How do you cover greasy side chains on a surface crowded with carboxylates? That was the problem posed by Tetratricopeptide TPR_2 from Methanomicrobiales, a helical repeat protein rich in both. Burying hydrophobic groups generally pays, but burying a charge without a partner is costly. The binder was an antibody Fv, and the target sequence used here may be just one domain of the full protein.

Target: MFWREIELNPEEPAIWDNLGDCYEMIGESEKAIEAYFRSIELGLEDPEVYMRLADLLISQGDYEESLELFDLIITMTPDDAEVWKVRADILYELSRYSEALESVNTG

Starting design: VH: QVQLVQSGAEVKKPGASVKVSCKASGYNFLALVIHWVRQAPGQRLEWMGWINNLSGETKYSQKFQGRVTITRDTSASTAYMELSSLRSEDTAVYYCAGRPILKYLPNRLAYWGQGTLVTVSS VL: DIQMTQSPSTLSASVGDRVTITCRASQSIDDDLAWYQQKPGKAPKLLIYDATSLQSGVPSRFSGSGSGTEFTLTISSLQPDDFATYYCQQSENDVYTFGQGTKVEIK

Folding the sequences together gives this model.
């Protein structure tokens, strides 16, 4: 837990990222999601944090929210075929089949 | 730290157009919605519209529909507001302001540019 | 468009006073209400979002309350730095409307 660092520097995105990792490790998925979103809100641009958050949202069934993150992730790592494939899987879960096909073909 | 830096002051004649820029840094530009808000001397804040930097989708205030165009250049991390058919009552400070695109995050205008004075005089 | 009406338009107060500013919406906006402080020649500064949530770095003497159509900004003990103009702003349906402003002046 990084509670002392949060009290001293609550505007530092890396602290919230670390807190999210800690919550994820102890199985507190909702708290991990909140911490990761806070890190992103403060300006974190690390695609791995976006990916961890997106994976948590998928595991919660929050496909629309996860799609929003993947739309940003593909702008950070446009050459990663796996990212495009996962995005297509999310679109398929949302019954958006034409968009899912386009995502697979772009990847 | 998120920063929005706007282009410098402009002096225009009635009937001209003005294009104000807003360059973002310290945040993923594509993850922002950029709003444009103006304030005439001694007047209230007046919302003009926004652009979703990821999709390019825009929404305009009814008052400015047809005269305002909001665009972005993703490679330059810069949003633009163009106001056409200028009149003296368009003399104002024009602000850009940003909020995160992600719907899970609070809908708030947390980041503001320094403002750009546009003076319209004959 | 939703109309936002602030009262009072101007308020004279002394350091240490409790200051209350109200904002009324022409229709329900739930909690989609923000408060801003603006000083001459400066950009607005966000104080309150979602009607009651205090923005990071804003002094705790500022608080917001209300929902639906009536909202209040309170400054519990006015400080010299608080003489400014205050705006409410609604964001229902991705359309933004500001109130006309309330100028807080030294008595």
């Amino acid at each position: 837990m990084f509670w002392r660092e949060i009290e001293l520097n609550p505007e530092e995105p890396a602290i919230w990222d670390n807190l999210g990792d800690c919550y994820e490790m102890i199985g507190e998925s909702e708290k991990a999601i909140e911490a990761y979103f806070r890190s992103i809100e403060l300006g974190l641009e690390d695609p791995e944090v976006y990916m961890r958050l997106a994976d948590l949202l998928i595991s919660q069934g929050d496909y629309e929210e996860s799609l929003e993150l993947f739309d940003l992730i593909i702008t950070m790592t446009p050459d990663d075929a796996e990212v495009w494939k996962v995005r297509a899987d999310i679109l398929y879960e949302l019954s958006r089949y034409s968009e899912a096909l386009e995502s697979v073909n772009t990847g | 730290q998120v920063q929005l830096v706007q282009s410098g002051a402009e002096v225009k004649k009635p009937g001209a157009s003005v294009k104000v820029s807003c360059k973002a840094s310290g945040y993923n530009f594509l993850a922002l919605v950029i709003h444009w808000v103006r304030q005439a001397p001694g007047q209230r804040l007046e919302w003009m519209g926004w652009i979703n930097n990821l999709s390019g989708e825009t929404k305009y205030s009814q008052k400015f529909q047809g005269r305002v165009t909001i665009t972005r250049d993703t490679s330059a991390s810069t949003a633009y507001m163009e106001l056409s058919s200028l009149r003296s009552e368009d003399t104002a400070v024009y602000y850009c302001a940003g909020r995160p695109i992600l719907k899970y995050l609070p809908n708030r205008l947390a980041y503001w540019g320094q403002g750009t004075l546009v003076t319209v005089s004959s | 468009d939703i109309q936002m009406t602030q009262s009072p338009s101007t308020l004279s107060a002394s350091v240490g006073d409790r200051v209350t500013i109200t904002c009324r919406a022409s229709q329900s906006i739930d909690d989609d209400l923000a408060w801003y402080q603006q000083k001459p020649g400066k950009a607005p500064k966000l104080l309150i979002y979602d009607a009651t949530s205090l923005q990071s770095g804003v002094p705790s003497r500022f608080s917001g309350s209300g929902s639906g159509t009536e909202f209040t900004l309170t400054i519990s003990s006015l400080q010299p730095d608080d003489f400014a103009t205050y705006y409410c702003q609604q964001s229902e349906n991705d359309v933004y409307t500001f109130g006309q402003g309330t100028k807080v002046e030294i008595k």

All structures and binding outcomes below were computed, and none was measured. H: and L: mark the heavy and light chains, numbered sequentially rather than by an antibody scheme, and residues without a prefix belong to the target. Each candidate was built on the reference, meaning the best design up to that point. The first reference was the starting design, which had no reliable pose on the target.

## Candidate 1

The edits were Y to Q at position H:27, N to G at H:28 and A to E at H:31 in CDR-H1, plus L to T at H:105 in CDR-H3. None of the old residues had dependable contacts. This variant was predicted to be a worse binder than the reference and was dropped. Its pose was also uncertain, leaving the cause open.

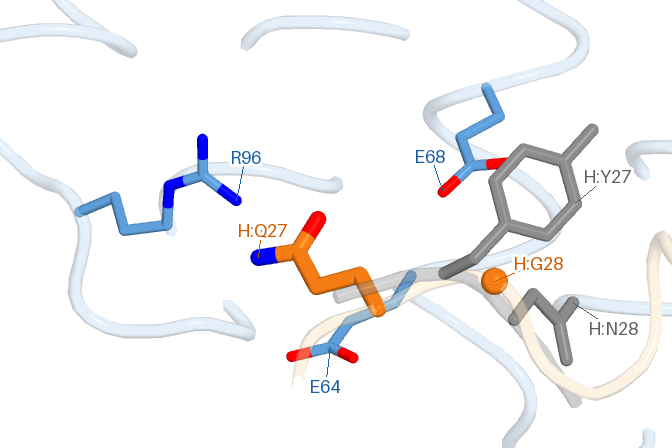
Y to Q at H:27 and N to G at H:28 near target E64, E68 and R96, with the old binder laid onto the new pose, old side chains in gray, new ones in orange and target residues in blue. These views use one predicted model apiece and draw its polar contacts as dashes; a bond that most other predictions lack is treated as absent in the text.

## Candidate 2

The only edit was L to R at position H:102 in CDR-H3, where the leucine had no known partner. With it, the binder was expected to bind less strongly, so the leucine stayed. No trustworthy pose emerged, but the result suggested that positive charge does not help just anywhere against an acidic target.

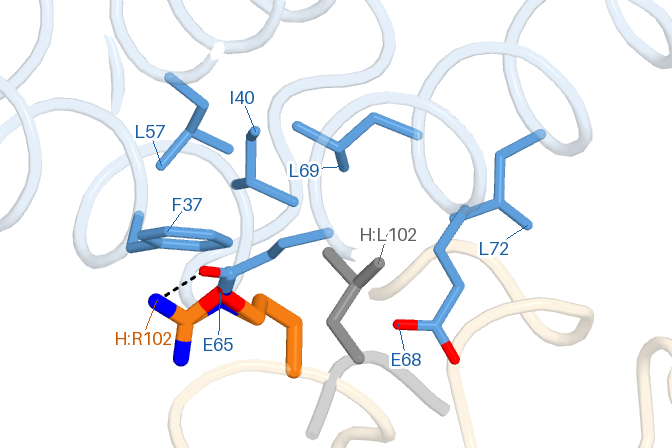
L to R at H:102, with target F37, I40, E65, E68, L69 and L72.

## Candidate 3

This combined L to N at position H:30, A to V at H:31, L to A at H:102 and P to T at H:106, all at positions without established contacts. The predicted hold was looser, and the set was discarded. Losing two leucines may have removed useful hydrophobic surface, though the pose remained too uncertain to tell.

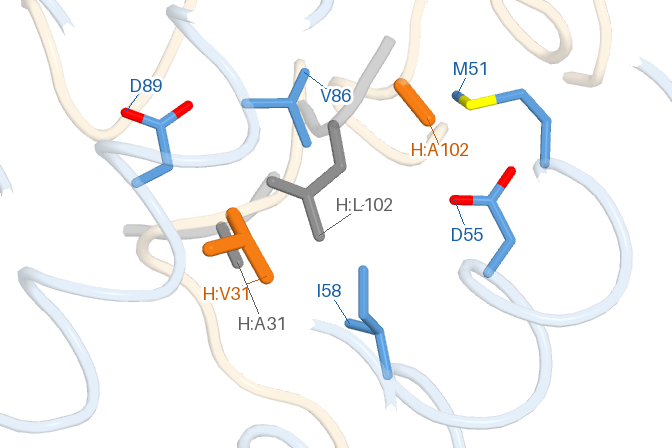
L to A at H:102 and A to V at H:31 near target M51, D55, I58 and V86, with the old binder laid onto the new pose.

## Candidate 4

Next came A to P at position H:31, P to K at H:100, Y to F at H:104 and L to N at H:105. What the old residues touched was unknown. The variant was modelled as a poorer binder than the reference and was not kept. It gave no credible pose from which to explain the loss.

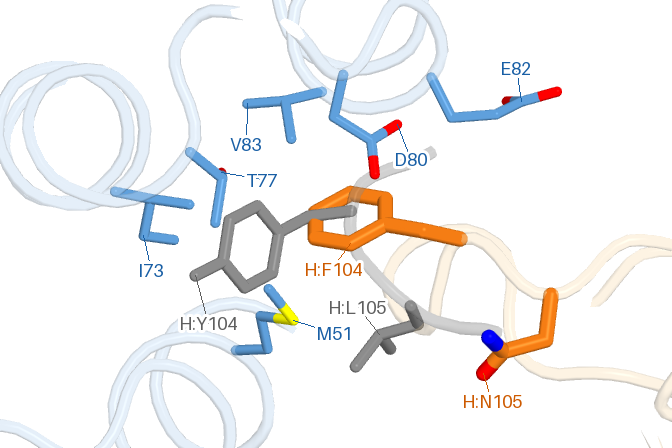
Y to F at H:104 and L to N at H:105 near target M51, I73, T77 and V83, with the old binder laid onto the new pose.

## Candidate 5

The edits were Y to N at position H:27, A to G at H:31, L to I at H:105 and P to L at H:106, again with no reliable contacts beforehand. So edited, the binder was predicted to bind less strongly, and the starting design remained the reference. Its placement was unresolved, and no single edit could be blamed.

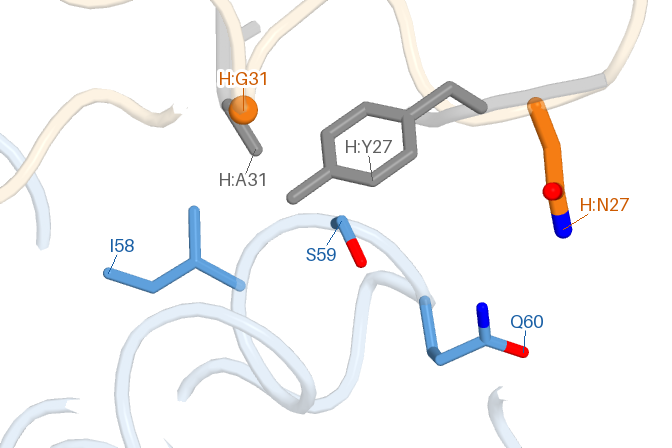
Y to N at H:27 and A to G at H:31 near target I58, S59 and Q60, with the old binder laid onto the new pose.

## Candidate 6

The edit was P to L at position H:100, early in CDR-H3, where the proline had no assignable contact. The computed hold was far tighter, and this became the reference.

The Fv now had a credible pose, with H:L100 resting against E41. That contact seemed too modest to explain so large a gain. Proline restricts the backbone, so leucine may have let the loop take a better-fitting shape. Removing proline was no guarantee, since candidate 4 had done so with lysine, albeit among other edits.

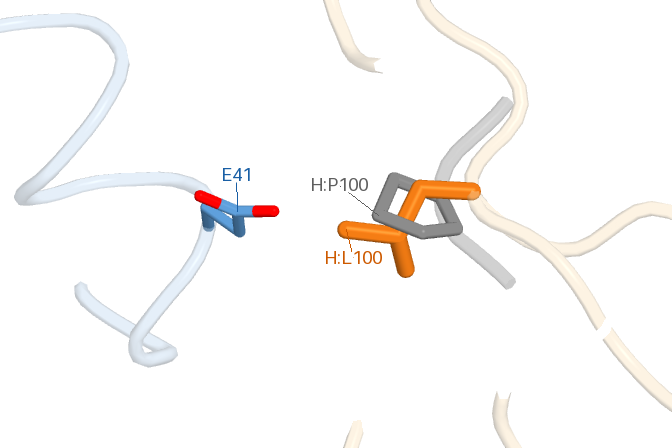
P to L at H:100, beside target E41.

## Candidate 7

This made N to Y at position H:28, L to F at H:54, L to K at H:100 and R to Q at H:108. H:N28 had grazed E45, L72, T75 and M76, H:L54 had packed against D71, and H:L100 had lain against E41, with which H:R108 formed a salt bridge.

The variant was predicted to be a far worse binder and was rejected. The pose became unreliable again. Removing the salt bridge and replacing the helpful leucine were both plausible causes, but neither was tested alone.

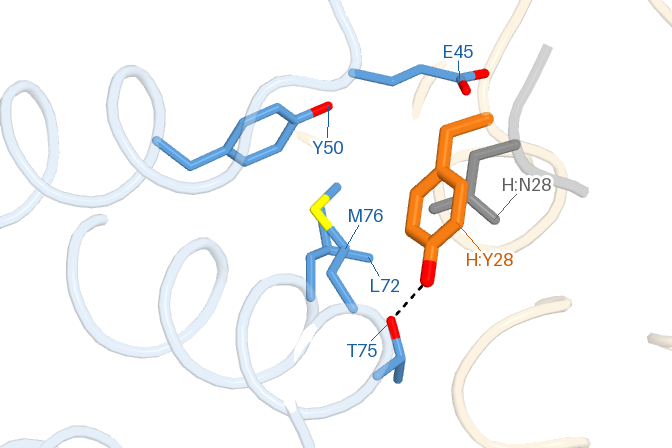
N to Y at H:28, with target E45, Y50, L72, T75 and M76.

## Candidate 8

The edit was P to L at position H:106, whose proline only brushed E41. The edited binder was expected to bind far less strongly, so the proline was retained.

No dependable pose survived. Since H:P106 touched so little, its role was probably to shape CDR-H3, consistent with the losses in candidates 3 and 5, which also replaced it. The same swap had thus given opposite results at H:100 and H:106.

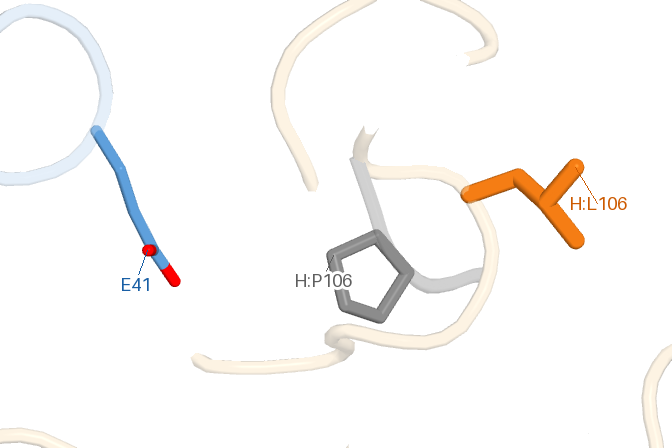
P to L at H:106, beside target E41.

## Candidate 9

The edit was L to F at position H:102, where leucine had packed against F37, E68, L69 and L72. The predicted hold was tighter, making this the new reference.

H:F102 kept F37, L69 and L72, and traded the acidic E68 for the hydrophobic I40. The larger ring probably filled this greasy patch more completely. That would fit the earlier losses with charged arginine and tiny alanine, although those lacked reliable poses and alanine came with other edits.

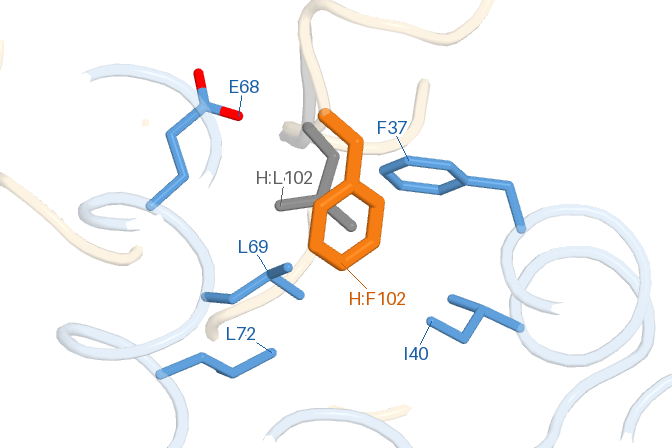
L to F at H:102, among target F37, I40, E68, L69 and L72.

## Candidate 10

The edits were L to F at position H:30, G to N at H:56, E to N at H:57 and Y to R at H:104. H:L30 had packed on T75 and H:Y104 on I33 and F37, while the two CDR-H2 residues had no steady contact. This variant was predicted to be a better binder, and all four edits passed into the reference.

H:R104 still lay against I33 and F37, but also packed on E65 and formed salt bridges with E30, D62 and E65. Arginine suits such a boundary, with a hydrocarbon stem for the greasy side and a charged tip for the acids. H:F30 stayed on T75, and neither asparagine found a partner. Elsewhere, H:Y27 gained packing on E45 and H:I101 on E68. The arginine offered the most visible explanation, but its share was not isolated, and removing the negative charge at H:57 could also have helped.

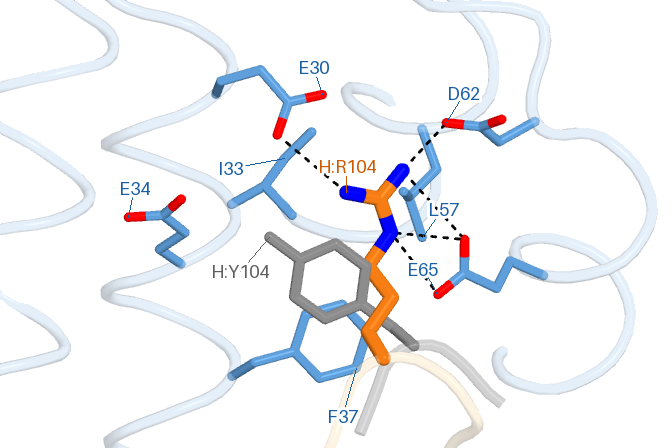
Y to R at H:104, with target E30, I33, F37, D62 and E65.

## Candidate 11

The edit was V to T at position L:95 in CDR-L3, where valine made no lasting target contact. The binder was expected to bind about as strongly as before, and the reference stood. Threonine did not engage the target either, so its hydroxyl presumably had nothing to offer.

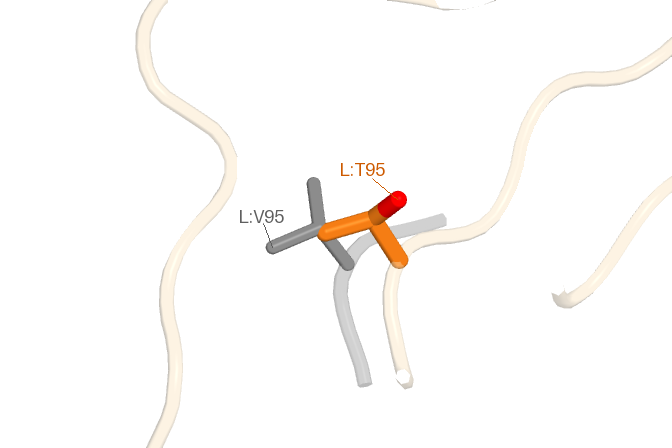
V to T at L:95, with no target residue close enough to draw.

## Candidate 12

The edit was Y to W at position L:96, another residue with no steady partner on the target. The modelled hold was about the same, and the edit was not adopted. The larger ring still found no stable contact. H:Y27 picked up a hydrogen bond to the backbone of L44, without evident benefit.

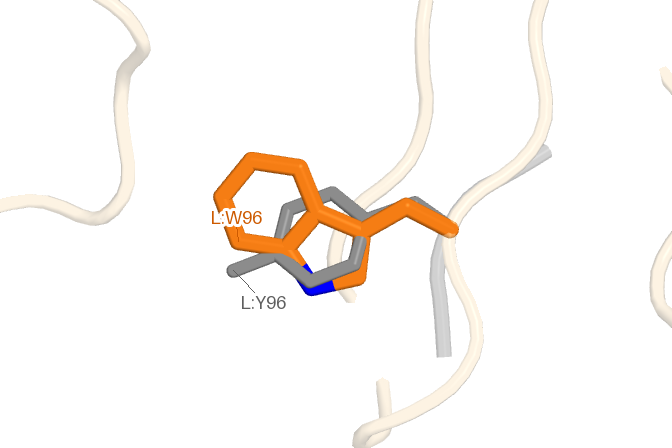
Y to W at L:96, with no target residue near enough to show.

## Candidate 13

This combined F to N at position H:30, L to F at H:100, K to F at H:103 and R to P at H:104. H:F30 had packed on T75, H:L100 had lightly touched I40 and E41, and H:K103 had grazed E68. H:R104 had bridged to E30, D62 and E65 while lying against I33 and F37. The variant was predicted to be a worse binder and was set aside.

H:P104 packed on F37 and E65 but could form no salt bridges, and H:N30 only skimmed L72 and T75. H:F100 packed on I40, and H:F103 on F37 and E41, while H:L105 lost E41. H:Y27 exchanged its hydrogen bond to the I40 backbone for bonds to Y50 and the L44 backbone, and H:N52 bonded to E68. These gains apparently could not offset the losses, of which the charge pairing was the likeliest to matter.

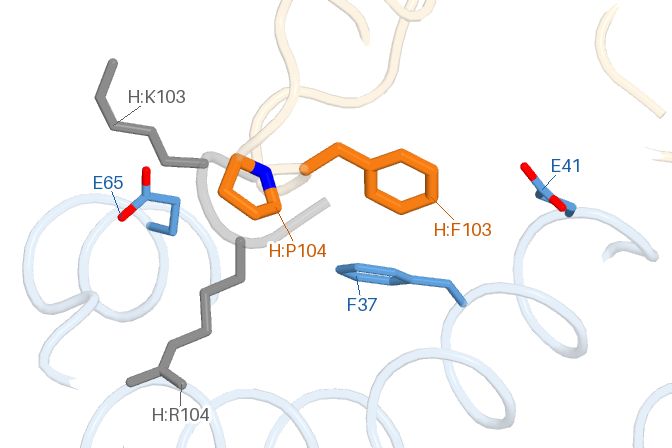
R to P at H:104 and K to F at H:103 near target F37, E41 and E65, with the old binder laid onto the new pose.

## Candidate 14

The edit was S to D at position L:56 in CDR-L2, where serine had just reached E11. With it, the binder was predicted to bind about as strongly, so serine stayed. The aspartate formed a salt bridge with R38 but sat near the like-charged E11, and the two effects may have cancelled. H:I101 also lost its packing on E68.

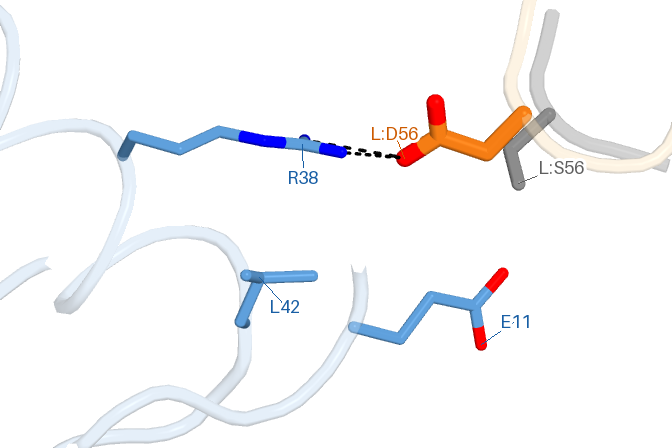
S to D at L:56, with target E11, R38 and L42.

## Candidate 15

The edit was Y to S at position H:27. The tyrosine had hydrogen-bonded to the I40 backbone and packed on G43 and E45. The computed hold was neither clearly tighter nor looser, and the reference was kept.

H:S27 made a backbone hydrogen bond to E45, while H:N28 lost its own. H:L100 packed on I40, H:F102 shifted from I40 to E68, H:I101 left E68, and H:Y111 bonded to the E41 backbone. This reshuffling may have compensated for the missing ring.

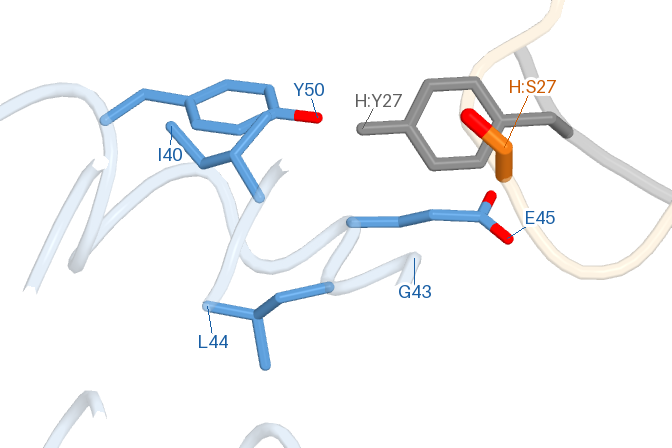
Y to S at H:27, with target I40, G43, L44, E45 and Y50.

## What this target wants

The best design was candidate 10, carrying H:F30, H:N56, H:N57, H:L100, H:F102 and H:R104. It was predicted to bind far better than the start, though its modelled interface was only moderately certain.

Final design: VH: QVQLVQSGAEVKKPGASVKVSCKASGYNFFALVIHWVRQAPGQRLEWMGWINNLSNNTKYSQKFQGRVTITRDTSASTAYMELSSLRSEDTAVYYCAGRLIFKRLPNRLAYWGQGTLVTVSS VL: DIQMTQSPSTLSASVGDRVTITCRASQSIDDDLAWYQQKPGKAPKLLIYDATSLQSGVPSRFSGSGSGTEFTLTISSLQPDDFATYYCQQSENDVYTFGQGTKVEIK

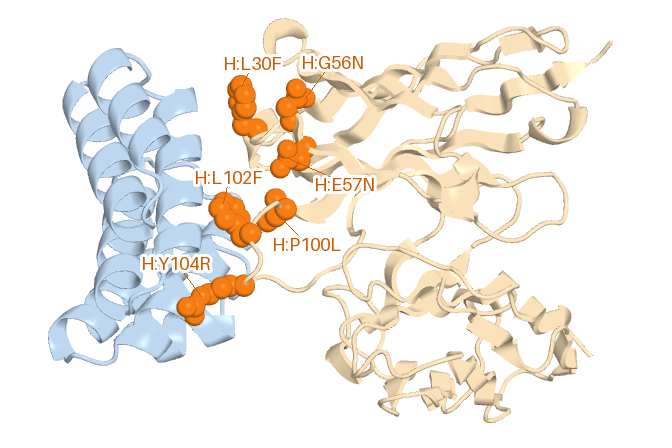
The whole final complex, with the target in pale blue, the binder in pale orange and side chains that differ from the start as orange spheres.

The predictions favored an interface led by CDR-H3, with hydrophobic side chains at the center and positive ones at the acidic rim. They preferred an aromatic ring at H:102 against F37, I40, L69 and L72, flanked by H:I101 on E68 and H:L105 on F37 and E41. The best design paired arginine at H:104 with E30, D62 and E65, and arginine at H:108 with E41, though neither was tested alone. Leucine at H:100 and proline at H:106 were strongly favored, probably for loop shape.

Support came from H:F30 on T75, H:A31 on L72, H:L54 on D71 and the H:N28 backbone at E45. H:27 accepted tyrosine or serine, and the light-chain edits made little difference.

The predictions argued against putting a charged or tiny residue at H:102, replacing H:P106, or giving up the arginines for more bulk elsewhere. They also gave no reward for a new salt bridge that placed an acid beside one of the target's own.